The binder covers a patch of a bacterial antibiotic biosynthesis monooxygenase where two helices and their adjoining loops present nonpolar side chains, bordered by acidic and basic ones.

Target sequence: MSLKVLIKRKVPPAMRDEIMNLIKELRSRATVQTGYITGETLQRLDEPDEFLVISSWQNLDDWNKWMNSAIRTEIRQRIEILAGAKESYEVYYHPGPASATLSGFKGWEGG

Starting minibinder, 80 residues: GFKLEPKEFKNDRESVFYSLARLVLYEKEKGGDYKFVLSEYKKLKKYLNEDDKEFILDLIKDFLKDKGIKDYEEIIKELK

Predicted complex (target, then binder):
């Protein structure tokens, strides 16, 4: 089951170029990981120093391998040190067919 | 004193000063990459006043000494 991972970061304006370079490096390395699907970086409209990275992964095990990898950890720590703030993240998956019945199993929407 | 913990920043100079100080101390403690520290200082020093630069360069000098870099004085001179 594919996942959406939402990563929020506070990015002080003076550090923006440096932190964005590190975020680009994170994505570059993530794209070659088993299970990576896609990613995008967004900026919060009403709080422009807050950035959101949304990435998609094939399954939880593949995300966990990347999340706990030495290289991701090293780059994340540098981002947090430069930003003066820790990243936060949430993991989402497509809601199951809670309304599905044996006779009404329609499968997953979007899928 | 400096803290390794995240800290709210009031302005660009303050943000850069504390970020660089944390970076040097973190990389020194981990036995990490002094070249990354040098690169970040070169890019970010434009935000610092002269007192800030002196403080950060002293931290970098201590880190270079810990790494056994023999020509640390020349490196510091080039960073100024």
């Amino acid at each position: 089951m594919s996942l959406k991972v939402l990563i929020k970061r506070k990015v002080p304006p003076a550090m923006r170029d440096e932190i964005m370079n590190l975020i680009k490096e994170l994505r570059s390395r993530a794209t070659v990981q088993t299970g990576y699907i896609t990613g995008e970086t967004l900026q919060r409209l009403d709080e422009p120093d807050e950035f959101l990275v949304i990435s998609s992964w094939q399954n939880l095990d593949d995300w966990n391998k990347w999340m706990n990898s030495a290289i991701r950890t090293e780059i994340r720590q540098r981002i947090e040190i430069l930003a003066g703030a820790k990243e936060s993240y949430e993991v989402y998956y497509h809601p199951g067919p809670a309304s599905a019945t044996l006779s009404g199993f329609k499968g997953w929407e979007g899928g | 004193g400096f803290k390794l913990e995240p800290k709210e920043f009031k302005n660009d100079r303050e943000s850069v000063f504390y970020s660089l100080a944390r970076l040097v101390l973190y990389e020194k403690e981990k036995g990490g990459d002094y070249k990354f520290v040098l690169s970040e200082y070169k890019k970010l020093k434009k935000y610092l006043n002269e007192d800030d630069k002196e403080f950060i360069l002293d931290l970098i000098k201590d880190f270079l000494k810990d790494k056994g870099i023999k020509d640390y004085e020349e490196i510091i001179k080039e960073l100024k």

From the binder's first helix, Ser19, Arg22, Leu23 and Tyr26 gather around target Ile81 and Leu82, while Glu27 forms a salt bridge with target Arg78. The binder's second helix lies across target Ala14, Met15, Glu18 and Leu22. All structures and binding outcomes here are computational estimates, and none has been measured. Each candidate is built from and compared with the parent, the best design so far.

## Candidate 1

Lys7Val, in the binder's N-terminal loop, is predicted to be deleterious. Lys7 has no stable contact with the target, yet with valine the binder cannot be placed reliably. The contacts do not explain the loss.

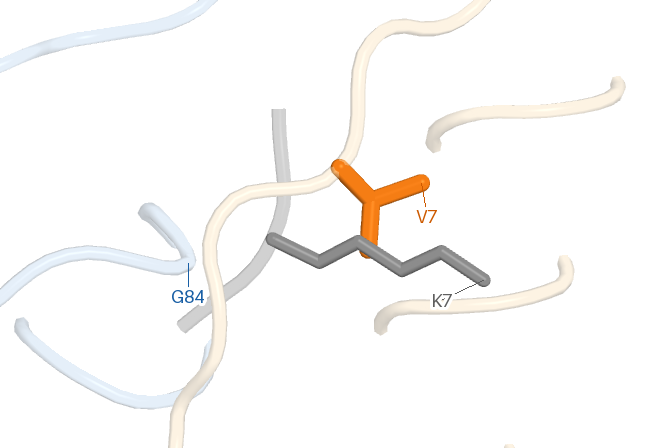
Lys7Val near target Gly84, with the old side chain in gray, the new one in orange and the target in blue. These views use one predicted model apiece and draw its polar contacts as dashes; the description keeps to bonds found in a majority of the models.

## Candidate 2

With Lys7Val/Leu38Ile, computed binding goes down sharply. Neither original residue holds a steady contact, and the candidate's placement is uncertain. The drop exceeds that of Lys7Val alone, perhaps because β-branched isoleucine suits the second helix less well than leucine.

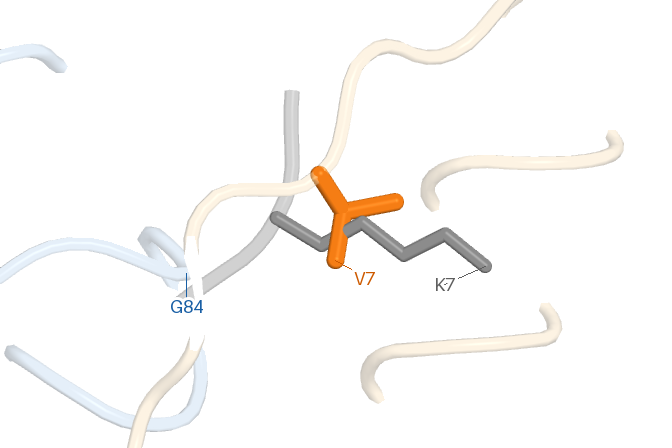
Lys7Val, shown with target Gly84.

## Candidate 3

Pro6Tyr/Lys43Asn comes out far behind in the prediction. Pro6, in the loop, has no lasting target contact, whereas Lys43, in the second helix, forms a salt bridge with target Glu18. Neutral asparagine cannot keep that charge pair, but with two substitutions and no dependable model of the complex, the cause stays open.

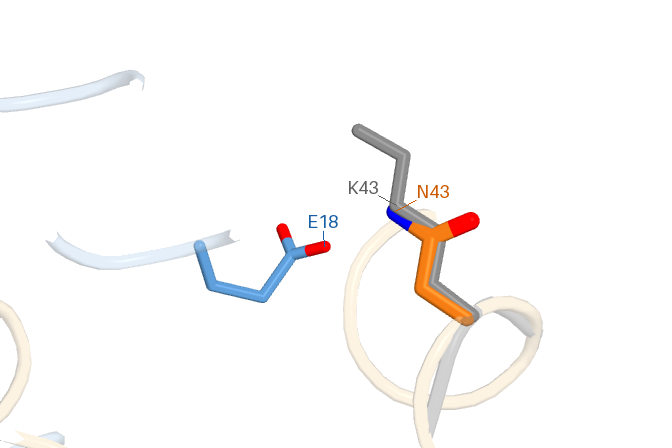
Lys43Asn and target Glu18, with the candidate overlaid on the parent's pose.

## Candidate 4

The modelled interaction gets much weaker with Pro6Tyr/Asp58Asn. Neither Pro6 nor third-helix Asp58 steadily engages the target, and no convincing bound arrangement emerges. Pro6Tyr is shared with the previous candidate, but neither pairing isolates its effect.

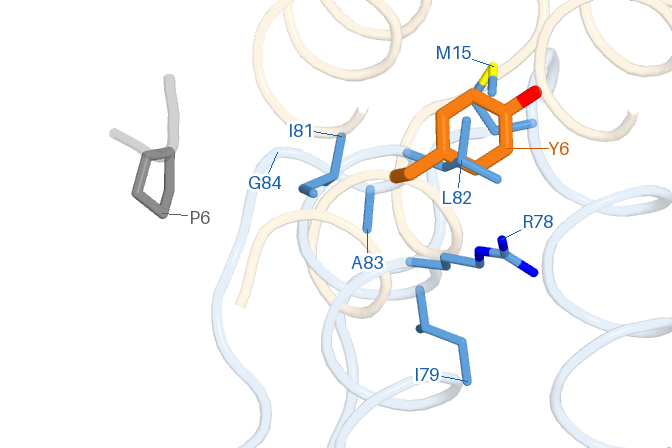
Pro6Tyr overlaid on the parent's pose, with target residues including Met15, Arg78, Ile81 and Gly84.

## Candidate 5

Phe9Tyr/Tyr26Asn/Glu27Trp is expected to reduce affinity greatly. Loop residue Phe9 has no stable contact, but Tyr26 lies against target Gln77 and Ile81 and hydrogen-bonds to the former, while Glu27 pairs with target Arg78. The candidate has no reliable placement, plausibly because it removes an aromatic surface and a complementary charge together.

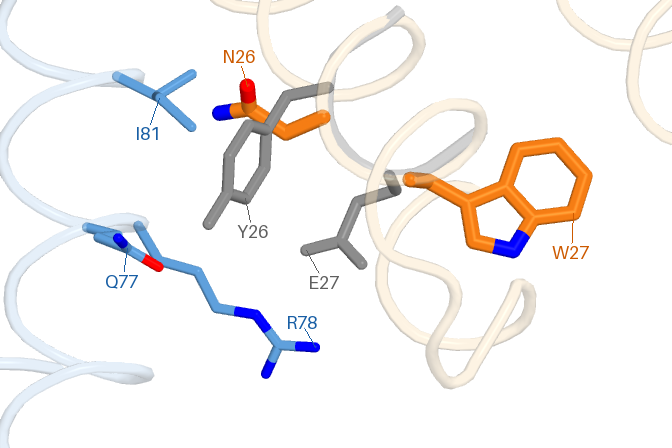
Tyr26Asn/Glu27Trp overlaid on the parent's pose, beside target Gln77, Arg78 and Ile81.

## Candidate 6

Computed binding goes down with Lys7Val/Lys43Asn, so the starting design remains the parent. The lysine that pairs with target Glu18 is gone, and the binding mode is uncertain. Lys7Val alone gives a similar setback, so this says little about the value of that salt bridge.

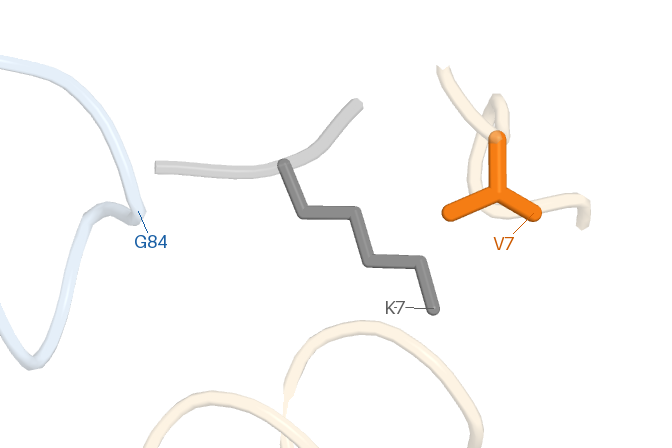
Lys7Val and target Gly84, with the candidate superimposed on the parent's pose.

## Candidate 7

Arg22Lys/Phe36Leu/Glu40Tyr is expected to enhance affinity, and this candidate becomes the parent. In the second helix, Glu40 sits close to the like charge of target Glu18. Tyr40 instead rests against both that glutamate and target Leu82, probably relieving repulsion while adding nonpolar contact.

Nearby, Leu36 keeps the phenylalanine's contact with target Arg78 but loses target Leu22. Lys22 only grazes target Ile81, whose backbone now hydrogen-bonds to binder Ser19 in place of Arg22. Ser19 gives up contact with target Met15, and binder Tyr26 loses its hydrogen bond to target Gln77. The net gain cannot be assigned to any one substitution.

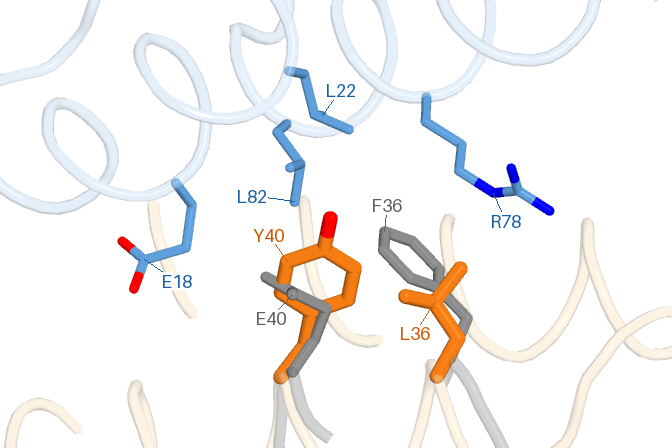
Glu40Tyr and Phe36Leu among target Glu18, Leu22, Arg78 and Leu82.

## Candidate 8

Val16Ile/Leu23Trp is predicted to be strongly deleterious. In the parent's first helix, Val16 meets target Met15 and Leu23 meets target Ile81. Both replacements are larger, and the binder no longer finds a credible position. These sites may lack room for extra bulk, particularly an indole ring.

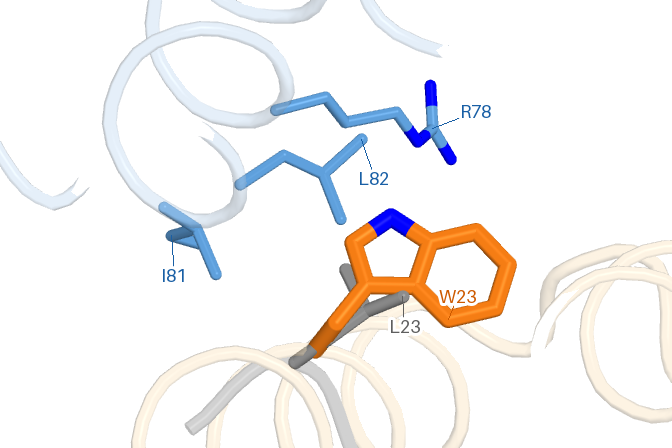
Leu23Trp beside target Arg78, Ile81 and Leu82.

## Candidate 9

Glu27Arg makes the modelled interaction much weaker. It replaces the first helix's salt-bridge partner for target Arg78 with another positive charge, and the complex becomes poorly defined. This single substitution suggests that charge complementarity matters here.

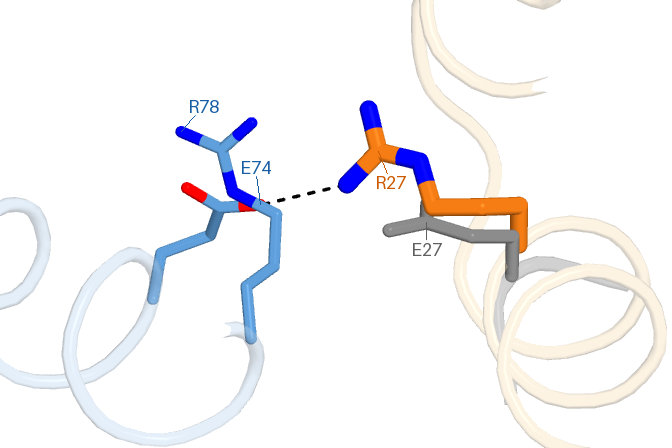
Glu27Arg with target Glu74 and Arg78.

## Candidate 10

Ser15Met/Lys43Asn comes out ahead in the prediction, and both substitutions are carried forward. First-helix Ser15 only brushes target Pro12 and Met15, whereas the longer, nonpolar methionine settles against target Pro12 and Ala14. Binder Lys22 also closes onto target Ile81, although Ser19 loses its hydrogen bond to the backbone of target Leu82.

In this parent, Lys43 already makes only marginal contact with target Glu18, as does its replacement, so there is no salt bridge to lose. Added packing is a plausible source of the gain, though the substitutions are not separated.

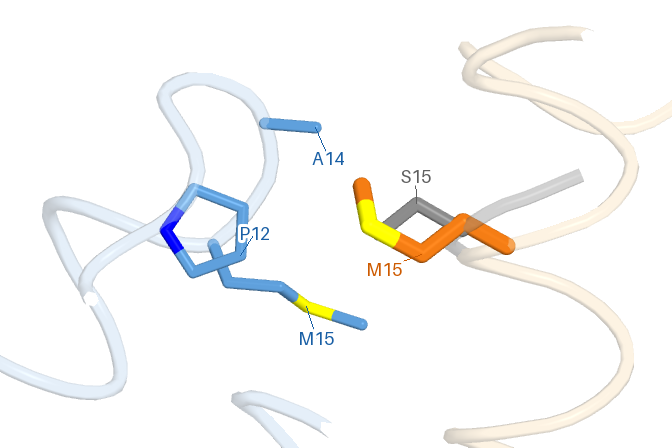
Binder Ser15Met beside target Pro12, Ala14 and Met15.

## Candidate 11

With Pro6Tyr alone, computed binding goes up, and the substitution joins the parent. Proline scarcely reaches target Gly84, but tyrosine lies against target Lys10 and Ala85. Binder Phe2 also gains contact with target Leu6 and Lys8, including a hydrogen bond from its backbone to that lysine.

Exchanging rigid proline for a broad aromatic side chain may let the loop lie along the target's strand. The same substitution appears in candidates 3 and 4, so its value may depend on the parent or be masked by accompanying changes.

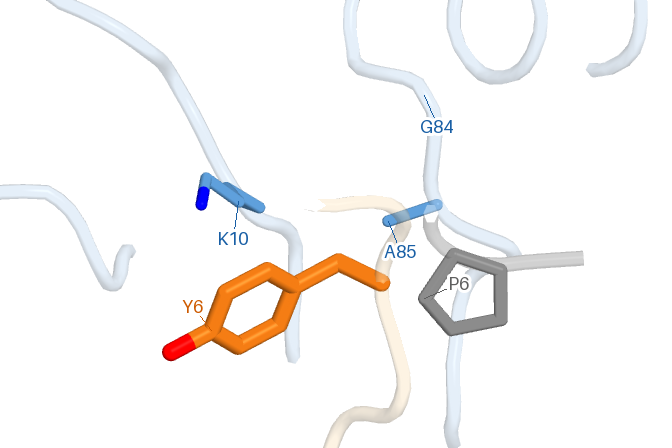
Pro6Tyr with target Lys10, Gly84 and Ala85.

## Candidate 12

Lys22Arg/Leu36Phe/Asp58Asn is expected to reduce affinity substantially. Restoring arginine loosens contact with target Ile81, while position 36 still meets target Arg78 and position 58 stays out of the interface. Binder Phe2 loses its hold on target Leu6 and Lys8, so part of the cost may arise away from the substituted sites.

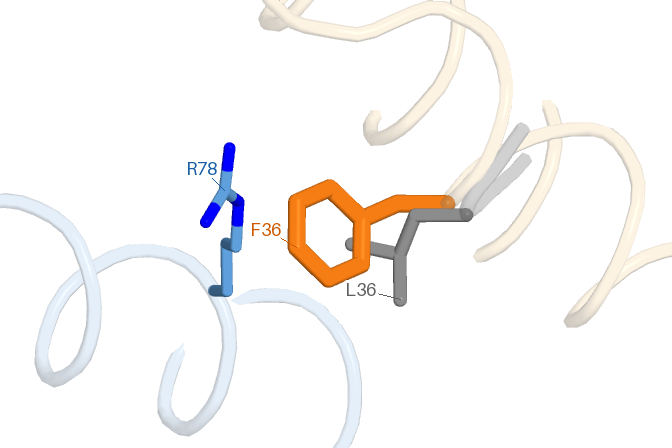
Leu36Phe next to target Arg78.

## Candidate 13

Computed binding falls steeply with Tyr6Ile/Glu27Ser. Tyrosine's packing against target Lys10 and Ala85 disappears, as does the salt bridge to target Arg78. The binder adopts a different pose in which neither new residue has a steady partner, suggesting that one or both original contacts help orient it.

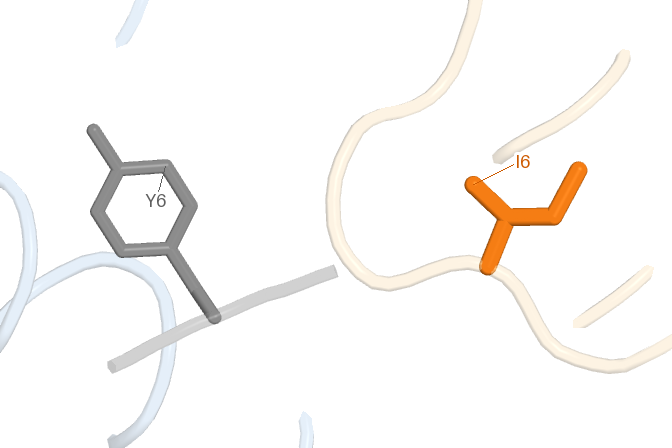
Tyr6Ile, with the parent superimposed on the candidate's pose.

## Candidate 14

Lys22Arg alone comes out behind in the prediction. The charge is unchanged, but arginine only skims target Ile81 where lysine lies against it. Binder Phe2 again loses target Leu6 and Lys8, and new contacts from Tyr6 to target Gly84 and Lys86 apparently do not compensate. The slimmer lysine seems to fit this parent better. The larger loss in candidate 12 suggests an additional cost from one or both of its other substitutions.

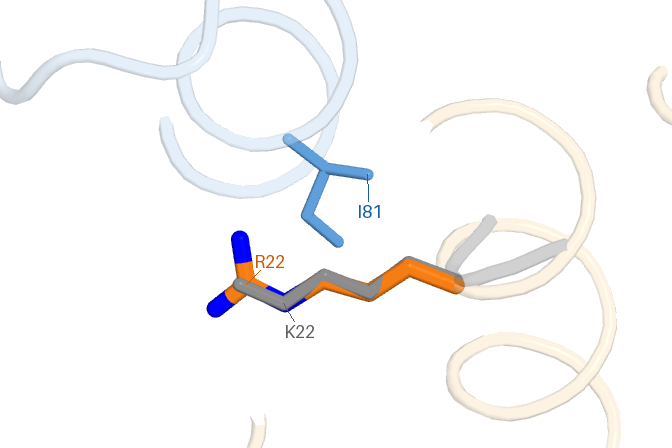
Lys22Arg beside target Ile81.

## Candidate 15

Tyr26Leu/Tyr40Lys is predicted to be highly deleterious. It removes one ring from target Gln77 and Ile81 and another from target Glu18 and Leu82, leaving no trustworthy bound arrangement. Lysine could in principle pair with that glutamate, but any such attraction seems insufficient to offset the two lost tyrosines.

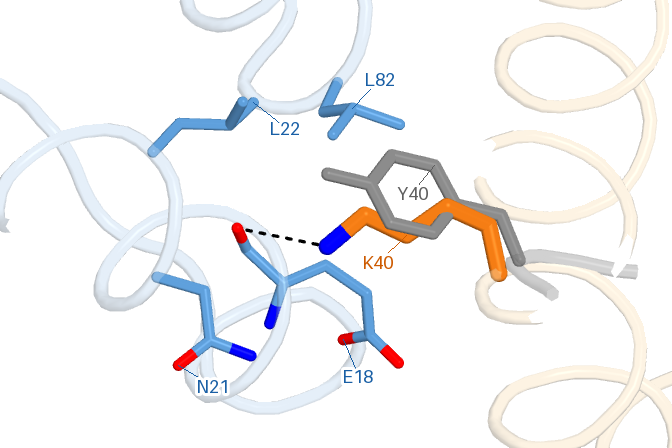
Tyr40Lys among target Glu18, Asn21, Leu22 and Leu82.

## Candidate 16

With Tyr26Asp/Tyr47Leu, the modelled interaction gets far weaker. The binder sits differently: Asp26 has no stable contact, and second-helix position 47 moves from target Ala14 to Ile81. A short, charged aspartate is probably a poor replacement for a ring covering target Gln77 and Ile81, though Tyr47Leu may also contribute.

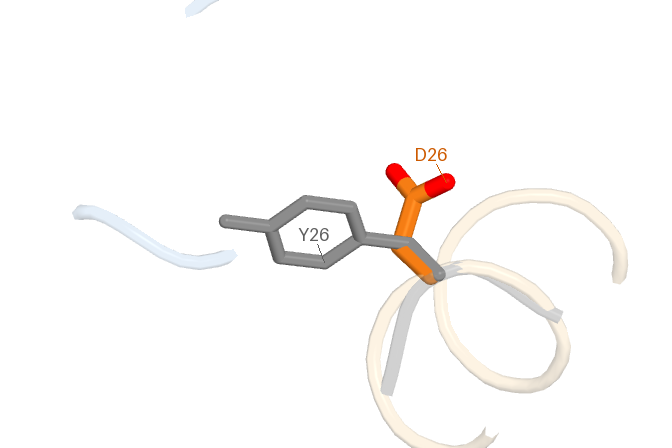
Tyr26Asp, with the parent overlaid on the candidate's pose.

## The resulting design

Candidate 11 is the best overall, with predicted binding far stronger than that of the starting design. It carries Pro6Tyr/Ser15Met/Arg22Lys/Phe36Leu/Glu40Tyr/Lys43Asn, and its interface is modelled with confidence.

Final sequence: GFKLEYKEFKNDREMVFYSLAKLVLYEKEKGGDYKLVLSYYKNLKKYLNEDDKEFILDLIKDFLKDKGIKDYEEIIKELK

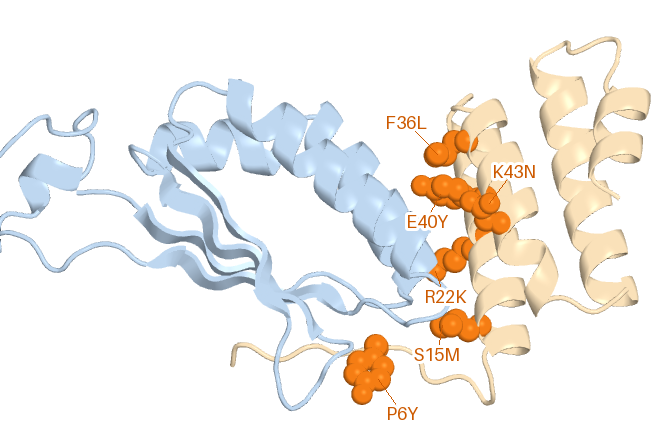
The whole final complex, with the target in pale blue, the binder in pale orange and side chains that differ from the start as orange spheres.

## What this target wants

The predictions favor a binder that covers target Ile81 and Leu82 closely and offers target Arg78 a negative charge. On the first helix, this means small, polar Ser19 for a hydrogen bond to the target backbone, lysine over arginine at 22, leucine at 23, tyrosine at 26 and glutamate at 27. Nonpolar Met15 and Val16 of the binder extend the patch to target Pro12 and Met15, respectively.

On the second helix, the favored design places leucine at 36 against target Arg78 and a neutral aromatic residue at 40 against target Glu18 and Leu82. Binder Leu44 and Tyr47 cover target Met15 and Ala14. In the loop, tyrosine at 6 has direct support from a single substitution. Binder Phe2 and Leu4 provide nonpolar contact along the target's strands, and Lys7 makes a backbone-to-backbone hydrogen bond with target Gly84.

The predictions argue against a positive charge at binder position 27 and, at least in the starting design, valine at 7. Less directly, because the substitutions come in groups, they also disfavor extra bulk at 16 and 23 and loss of the interface tyrosines.